Target, a response regulator receiver protein from Catenovulum agarivorans: MFKNNGVVVNKIIFVEDNDIDFWSVERIYNKSGMAKKYNIYRFTSAEECIEYMENLSVNTPIGKELFFIDLNLPSMSGHKLIERLRKIGNASTILVALSSSTHNTDIEKSYQAGANAYIVKHEKYDEFAEALLTTTKFWMEVALYA

Starting binder, a 90-residue minibinder: SEEQEAELDDLFKRFMKVFKKLGLDENGPVGKAGKKVKASKGRDQKDLNDLANALKNNLDEEDEDASKLMDLFDDIAFLRRKMKEEEEAQ

Structure prediction before any mutation:
Amino acid sequence: MFKNNGVVVNKIIFVEDNDIDFWSVERIYNKSGMAKKYNIYRFTSAEECIEYMENLSVNTPIGKELFFIDLNLPSMSGHKLIERLRKIGNASTILVALSSSTHNTDIEKSYQAGANAYIVKHEKYDEFAEALLTTTKFWMEVALYA
Amino acid sequence: SEEQEAELDDLFKRFMKVFKKLGLDENGPVGKAGKKVKASKGRDQKDLNDLANALKNNLDEEDEDASKLMDLFDDIAFLRRKMKEEEEAQ
């Protein structure tokens, strides 16, 4: 088995159906330089993300995987997706809920589903960018995985 | 809310200021798409998507004024989404 020598492939995965929101994410990561360090992936549906996770059982991951799950998805709620991914993944699978809601019930529901964190899509681009980059640095560069 | 509507109007004004500073053609792709978004006050998702595509396809993010125009577009889209979600949560 040939490895990509000296490179740990770290993935940041967004489940986001809104093209504008994902373009904003791309701009944030590009302007910060994080796009040079991490592979940024997008699924536009919960079903695509579930299929990806189910296929990982066939291959050993070689890096960290950080998921940002938009709670407002067209066919399956983000809460239900988080629940499904927690059952497929393992304890070290990092699932971050992404939502414009600050209602306590939405936050509690996300953690009950198995989210590791919940961050707000702020109504201001700079505040969203700060939240996204801070969260990314924590999970990809600071937090240790078992 | 009336405060969010005023903020939205301010964002459109700031967007147009940067648009003019860039010297972009009002009848070009960005100008035409921008007029549609302003006319609908960002309520039409297709208009927002069209403006996003026009910005992405016609401007270079490495130009600081182009980047600022894109940031202002994001602020408009984010505020409009928040306003819509608050209306539906009533």

The target site combines a helical face bearing I20, D21, W23, S24, R27 and K31 with loops around S100 and E123 and the nearby aromatics Y125 and F128. The binder meets it mainly with helices 3 and 4. All structures and outcomes here are a model's predictions, plausible but never checked by experiment. Each candidate is compared with the baseline, the best design up to that point.

## Candidate 1

Q: Binder E61, in a loop, forms a salt bridge with target R27, and D75, in helix 4, hydrogen-bonds to the backbone of target Y125. What do E61P and D75P do?

A: The predicted effect is strongly negative, and the model cannot place the binder reliably. Proline lacks a backbone NH and may disrupt helix 4, though the pair hides which substitution matters more.

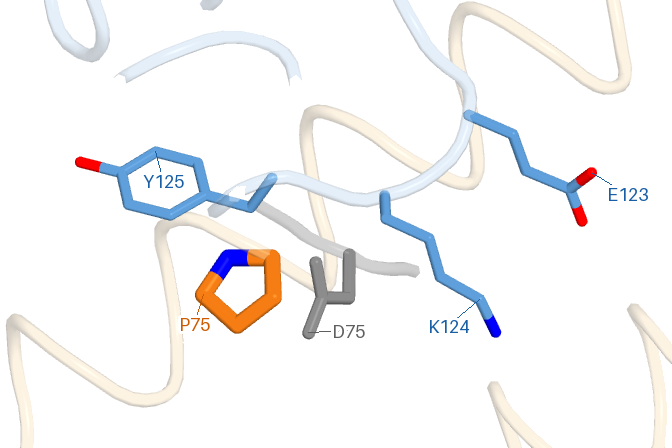
D75P near target E123, K124 and Y125, with the old side chain gray, the new one orange and target residues blue. The close-ups each come from a single predicted structure, whose polar contacts are dashed; only those that persist from model to model count as bonds in the text.

## Candidate 2

Q: In helix 3, binder Q45 grazes target N18 and I20, and N49 grazes I20. How do Q45L and N49G fare?

A: Predicted affinity is much lower. Both new residues still brush I20, so local contacts explain little. Glycine may loosen the helix, and farther away binder S67 loses its hydrogen bonds to target R27 and K31.

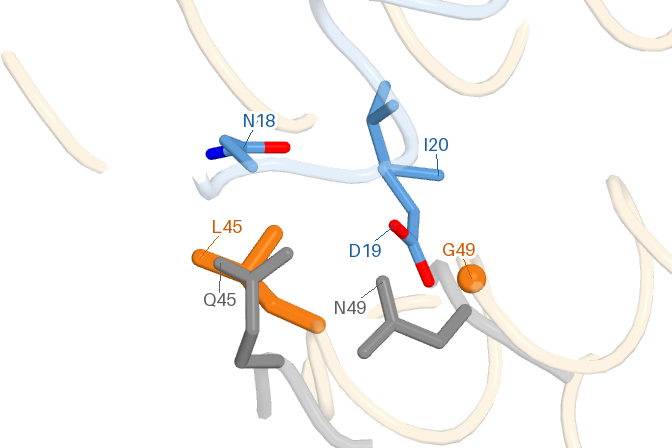
Q45L and N49G beside target N18, D19 and I20.

## Candidate 3

Q: Binder A52, in helix 3, rests on target W23, while D75 bonds to the backbone of target Y125. What follows from A52K and D75N?

A: This candidate is expected to be a stronger binder and becomes the baseline. K52 reaches target D19 and I20 as well as W23, and N75 keeps the backbone bond. The longer side chain may cover more surface, and the amide removes charge near an acidic patch. Either could account for the gain.

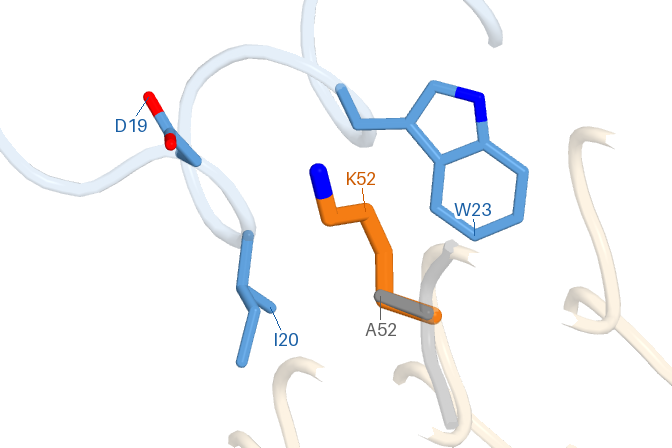
A52K with target D19, I20 and W23.

## Candidate 4

Q: Binder E7, in helix 1, lies near the like-charged target E123. N49 touches target I20, and F73, in helix 4, lies against target I20 and W23. What about E7Q, N49H and F73I?

A: The trio is far inferior by the score and yields no dependable pose. Losing the broad ring of F73 from a hydrophobic patch is a plausible cause, but the other substitutions may contribute.

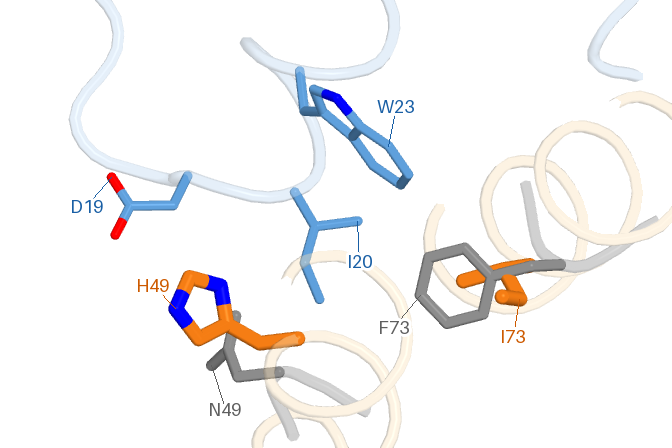
N49H and F73I near target D19, I20 and W23.

## Candidate 5

Q: In helix 4, binder L79 skims target E123, while R81 forms a salt bridge with target D21 and leans on K121. What happens with L79Y and R81Q?

A: They are predicted to destabilize the complex severely. Y79 gains packing on E123, but Q81 only brushes target N72, and binder F78 slips off target Y125. The new packing probably cannot replace the lost charge pair.

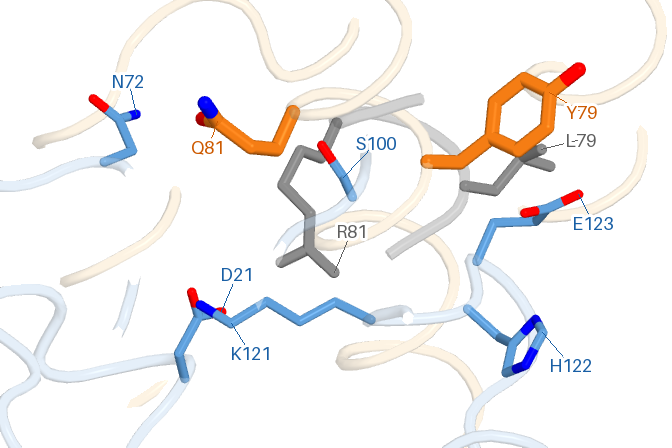
R81Q and L79Y with target D21, N72, K121 and E123.

## Candidate 6

Q: Binder D71, in helix 4, makes salt bridges with target R27 and K31 and touches Y125. How does D71T compare?

A: Predicted affinity is higher, and D71T joins the baseline. T71 keeps the Y125 contact while giving up the salt bridges, so the contacts do not explain the gain. Exposed charge pairs can be worth little, and threonine may avoid repulsion from target D126, which lies near D71 in the starting design.

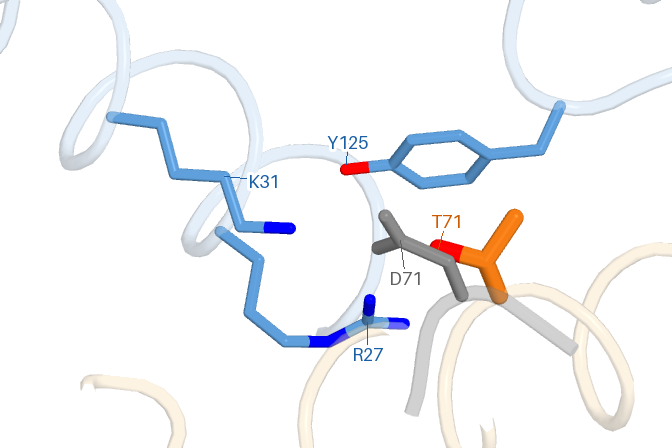
D71T with target R27, K31 and Y125.

## Candidate 7

Q: Binder K52 spans target D19, I20 and W23, and S67, in helix 4, hydrogen-bonds to target K31. What comes of K52P and S67E?

A: A much weaker binder is expected. E67 gains a salt bridge with target R27, but P52 touches only W23, and binder K56 loses its contact with that ring. Proline probably both shrinks the contact and distorts helix 3.

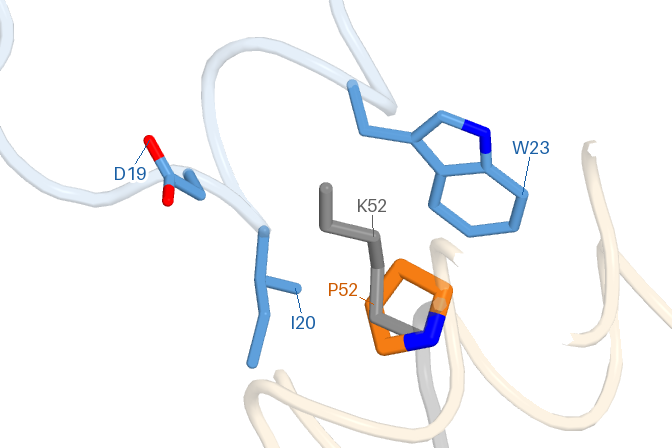
K52P beside target D19, I20 and W23.

## Candidate 8

Q: Binder T71 touches target Y125. D74, also in helix 4, touches Y125, hydrogen-bonds to target S24 and pairs with R27. What do T71R and D74L bring?

A: The predicted effect is neutral, so the baseline stands. R71 still meets Y125, and L74 trades polar bonds for packing on target W23, S24 and Y125. Both may be harmless, or their effects may cancel.

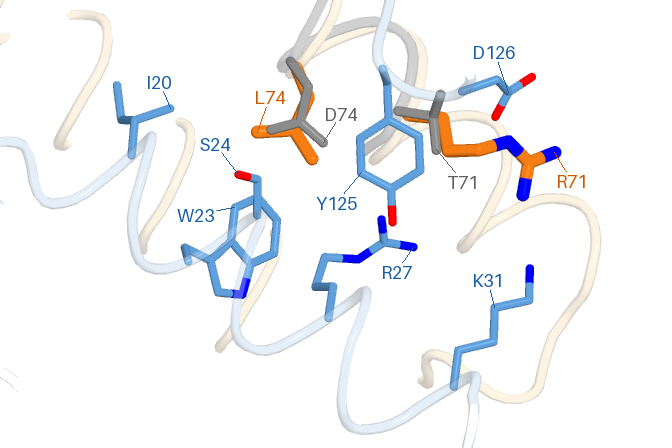
D74L and T71R among target W23, S24, R27 and Y125.

## Candidate 9

Q: Late in helix 4, binder K82 just reaches target E123, and E85 hydrogen-bonds to target S100. Do K82R and E85D matter?

A: Predicted affinity is about the same, and neither is kept. D85 retains the bond, while R82 adds a salt bridge with E123 and a bond to the S100 backbone. These may do little more than replace bonds to water.

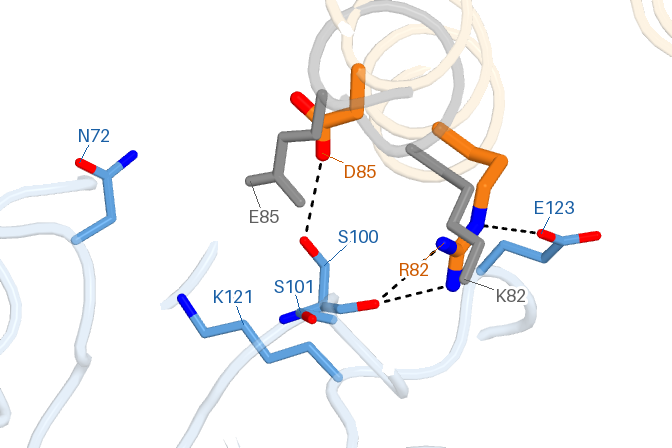
K82R and E85D near target S100, S101 and E123.

## Candidate 10

Q: Binder M70, in helix 4, lies against target W23 and R27. What does M70I change?

A: By the score it ties with the baseline and is not adopted. I70 touches the same residues, suggesting that either hydrophobic shape serves.

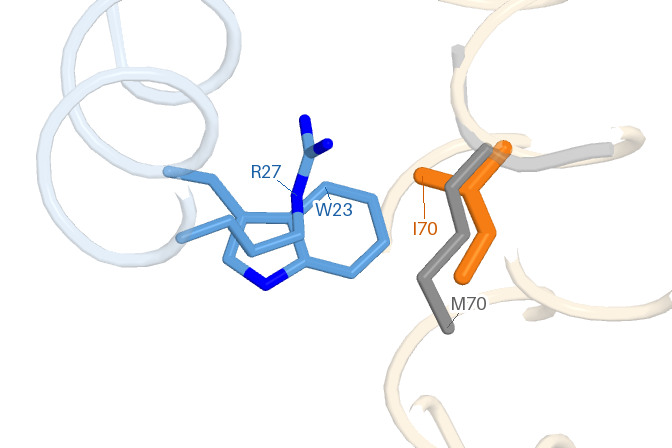
M70I with target W23 and R27.

## Candidate 11

Q: Binder F78, in helix 4, nestles against target E123, Y125 and F128, and R81 pairs with target D21. How do F78E and R81Q turn out?

A: The predicted effect is sharply negative, with no trustworthy pose. Glutamate would put a charge among aromatic rings and beside the acidic E123, while glutamine cannot form the salt bridge. Both are plausible liabilities.

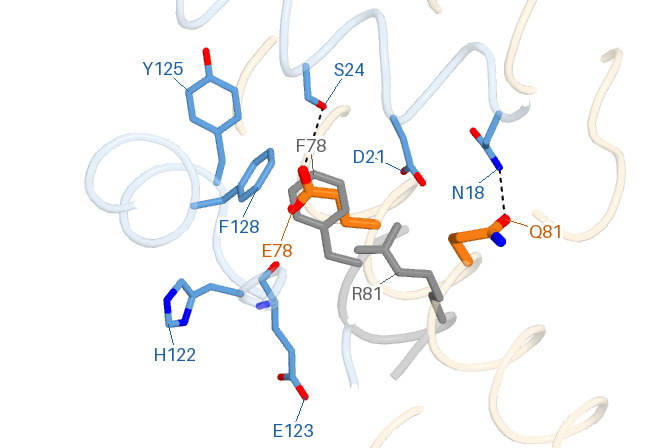
F78E and R81Q near target D21, E123, Y125 and F128.

## Candidate 12

Q: Binder E7 grazes target K124, D74 contacts target S24, R27 and Y125, and E85 bonds to target S100. What is the effect of E7N, D74L and E85Y?

A: Together they are predicted to stabilize the complex, and all enter the baseline. N7 has no lasting target contact. L74 packs against target W23, S24, R27 and Y125, while Y85 lies on target S100 and S101 and hydrogen-bonds to the latter. Broader packing may explain the gain, but no substitution is isolated, and D74L brought no net benefit alongside T71R.

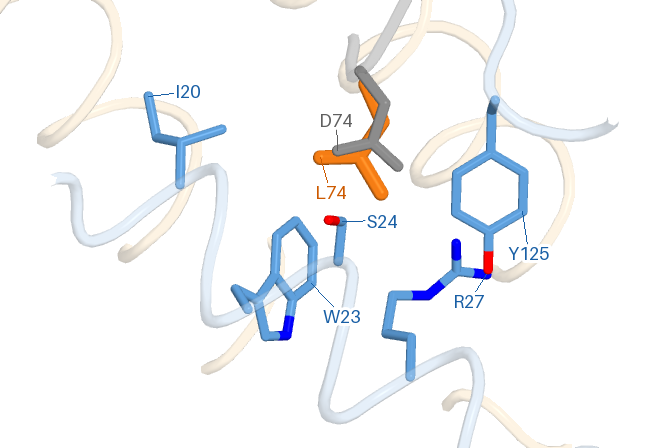
D74L with target W23, S24, R27 and Y125.

## Candidate 13

Q: Binder Q45 lightly touches target N18 and I20. Where does Q45E lead?

A: Predicted affinity holds steady, and Q45 stays. E45 hydrogen-bonds to N18, but a bond at the rim apparently adds little.

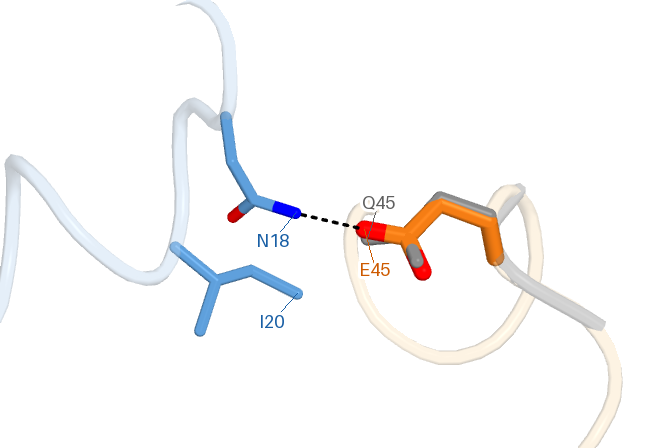
Q45E beside target N18 and I20.

## Candidate 14

Q: Binder E61 now forms salt bridges with target R27 and K31. What does E61Q do?

A: The candidate is expected to bind about as well, leaving the baseline in place. Q61 merely brushes R27, so these loop salt bridges seem dispensable.

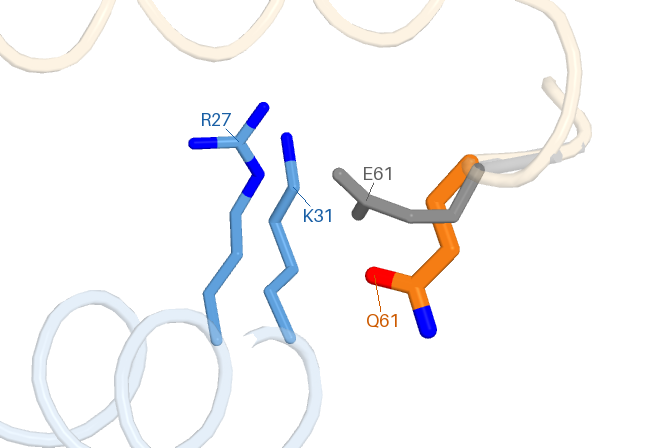
E61Q with target R27 and K31.

## Candidate 15

Q: Binder E61 pairs with target R27 and K31, and K82 rests on target E123. What if E61Q is combined with K82R?

A: No real change in stability is predicted, and neither is retained. Q61 loses the salt bridges. R82 bonds to the backbone of target S100, but binder R81 loses its bond to the backbone of target K121, possibly an even trade.

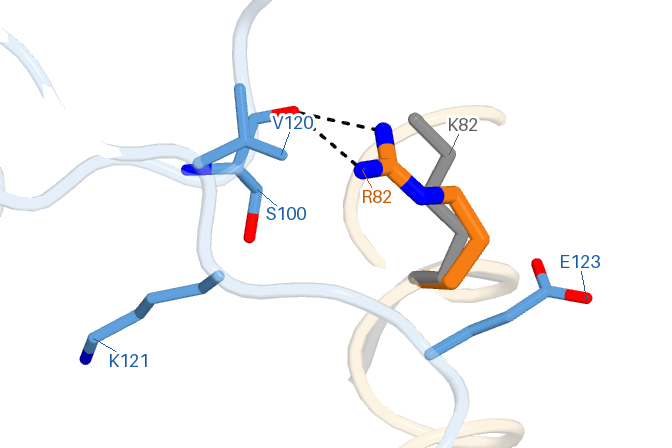
K82R near target S100, K121 and E123.

## Candidate 16

Q: Binder Q4, in helix 1, skims target E123, and K56, in helix 3, lies on target W23. How do Q4K and K56H perform?

A: They are level by the score and are set aside. K4 forms a salt bridge with E123, and H56 adds a hydrogen bond to W23 while still packing there. Both additions may be too exposed to count.

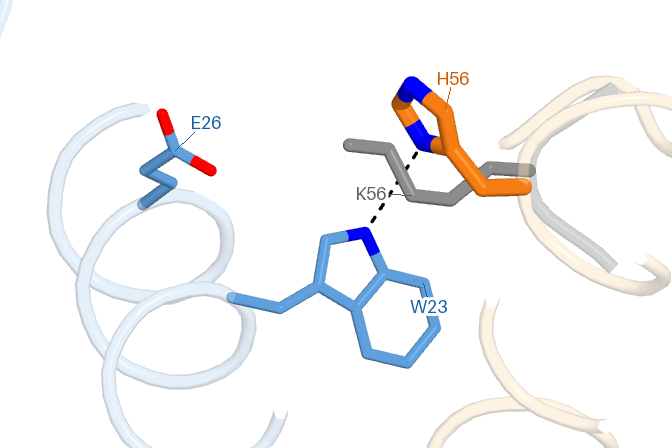
K56H with target W23 and E26.

## Candidate 17

Q: With binder K56 resting on target W23, what does K56R offer?

A: The predicted effect is negligible, so lysine remains. R56 keeps the packing and adds a salt bridge with target E26, whose benefit may be offset by the cost of shedding water.

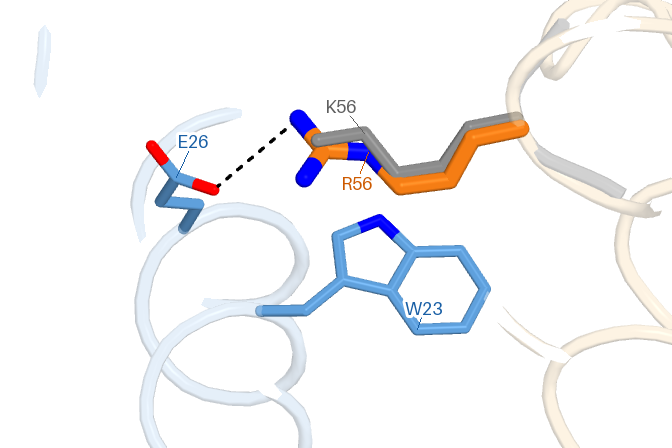
K56R with target W23 and E26.

## Candidate 18

Q: Binder K56 touches target W23, T71 meets target R27 and Y125, and F78 packs against target S24, E123, Y125 and F128. What results from K56E, T71D and F78R?

A: Predicted affinity is far lower. E56 sits near the like-charged target E26. D71 regains salt bridges with target R27 and K31 but reverses a favorable substitution. R78 keeps most of the packing and bonds to the backbone of target H122, yet brings charge into an aromatic patch. Each could contribute.

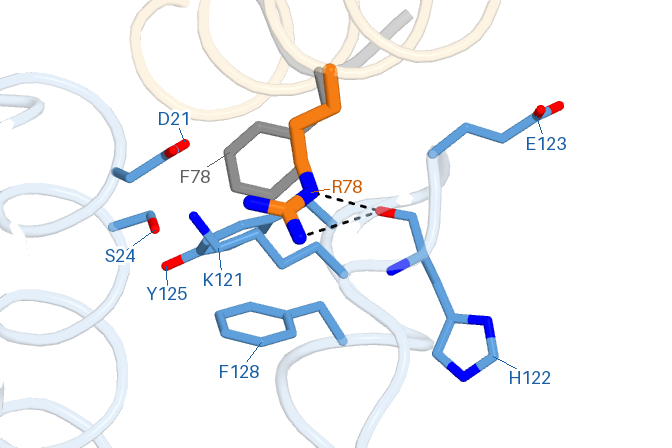
F78R among target H122, E123, Y125 and F128.

## Candidate 19

Q: Binder S67 hydrogen-bonds to target R27 and K31, and K82 touches target E123. What happens with S67N and K82R?

A: Binding is expected to be essentially unchanged, and the baseline stands. N67 preserves the serine's bonds. R82 again gains the backbone of target S100 as binder R81 releases that of target K121, perhaps balancing out.

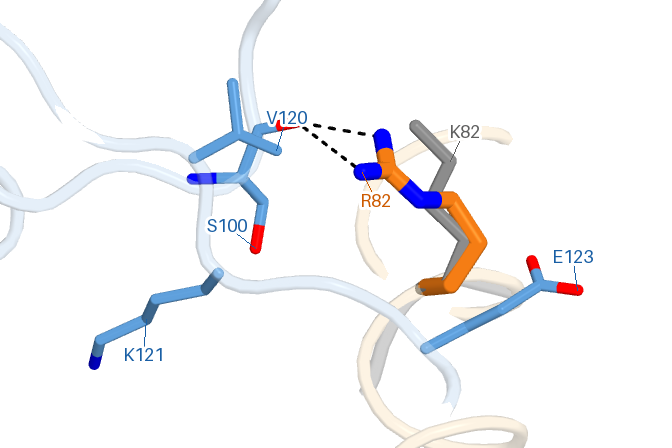
K82R beside target S100, K121 and E123.

## The resulting design

Candidate 12 is the best overall, carrying E7N, A52K, D71T, D74L, D75N and E85Y. It is far superior to the start by the score, and its interface is modelled with confidence.

Final sequence: SEEQEANLDDLFKRFMKVFKKLGLDENGPVGKAGKKVKASKGRDQKDLNDLKNALKNNLDEEDEDASKLMTLFLNIAFLRRKMKYEEEAQ

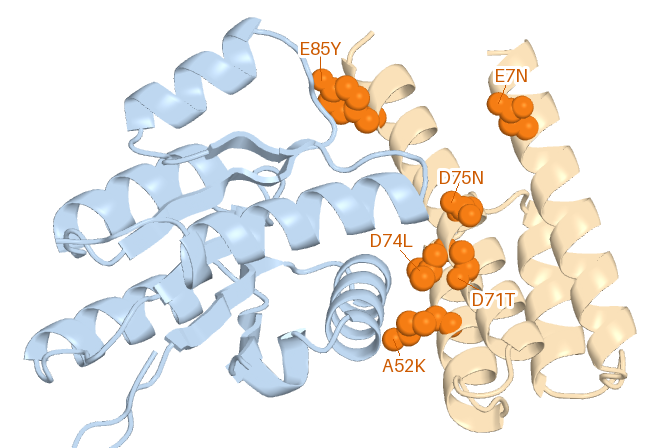
The final complex, with the target pale blue, the binder pale orange and side chains that differ from the start as orange spheres.

## What the target wants

The predictions favor broad packing over target I20, W23, Y125 and F128. On the binder, that means a long side chain at 52, hydrophobic residues at 70 and 74, and aromatics at 73 and 78. They also favor arginine at 81 facing target D21, neutral polar residues at 71 and 75, and tyrosine at 85 against target S100 and S101. Of these preferences, only the gain from D71T and the tolerance of isoleucine at 70 rest on single substitutions.

Binder positions 45, 56, 61, 67 and 82 accept similar residues, and extra polar bonds there bring no predicted gain. Avoid aspartate at 71 and, on the evidence of combined substitutions, proline or glycine within the contacting helices, charge at 78, an acid at 56, and the loss of F73 or R81.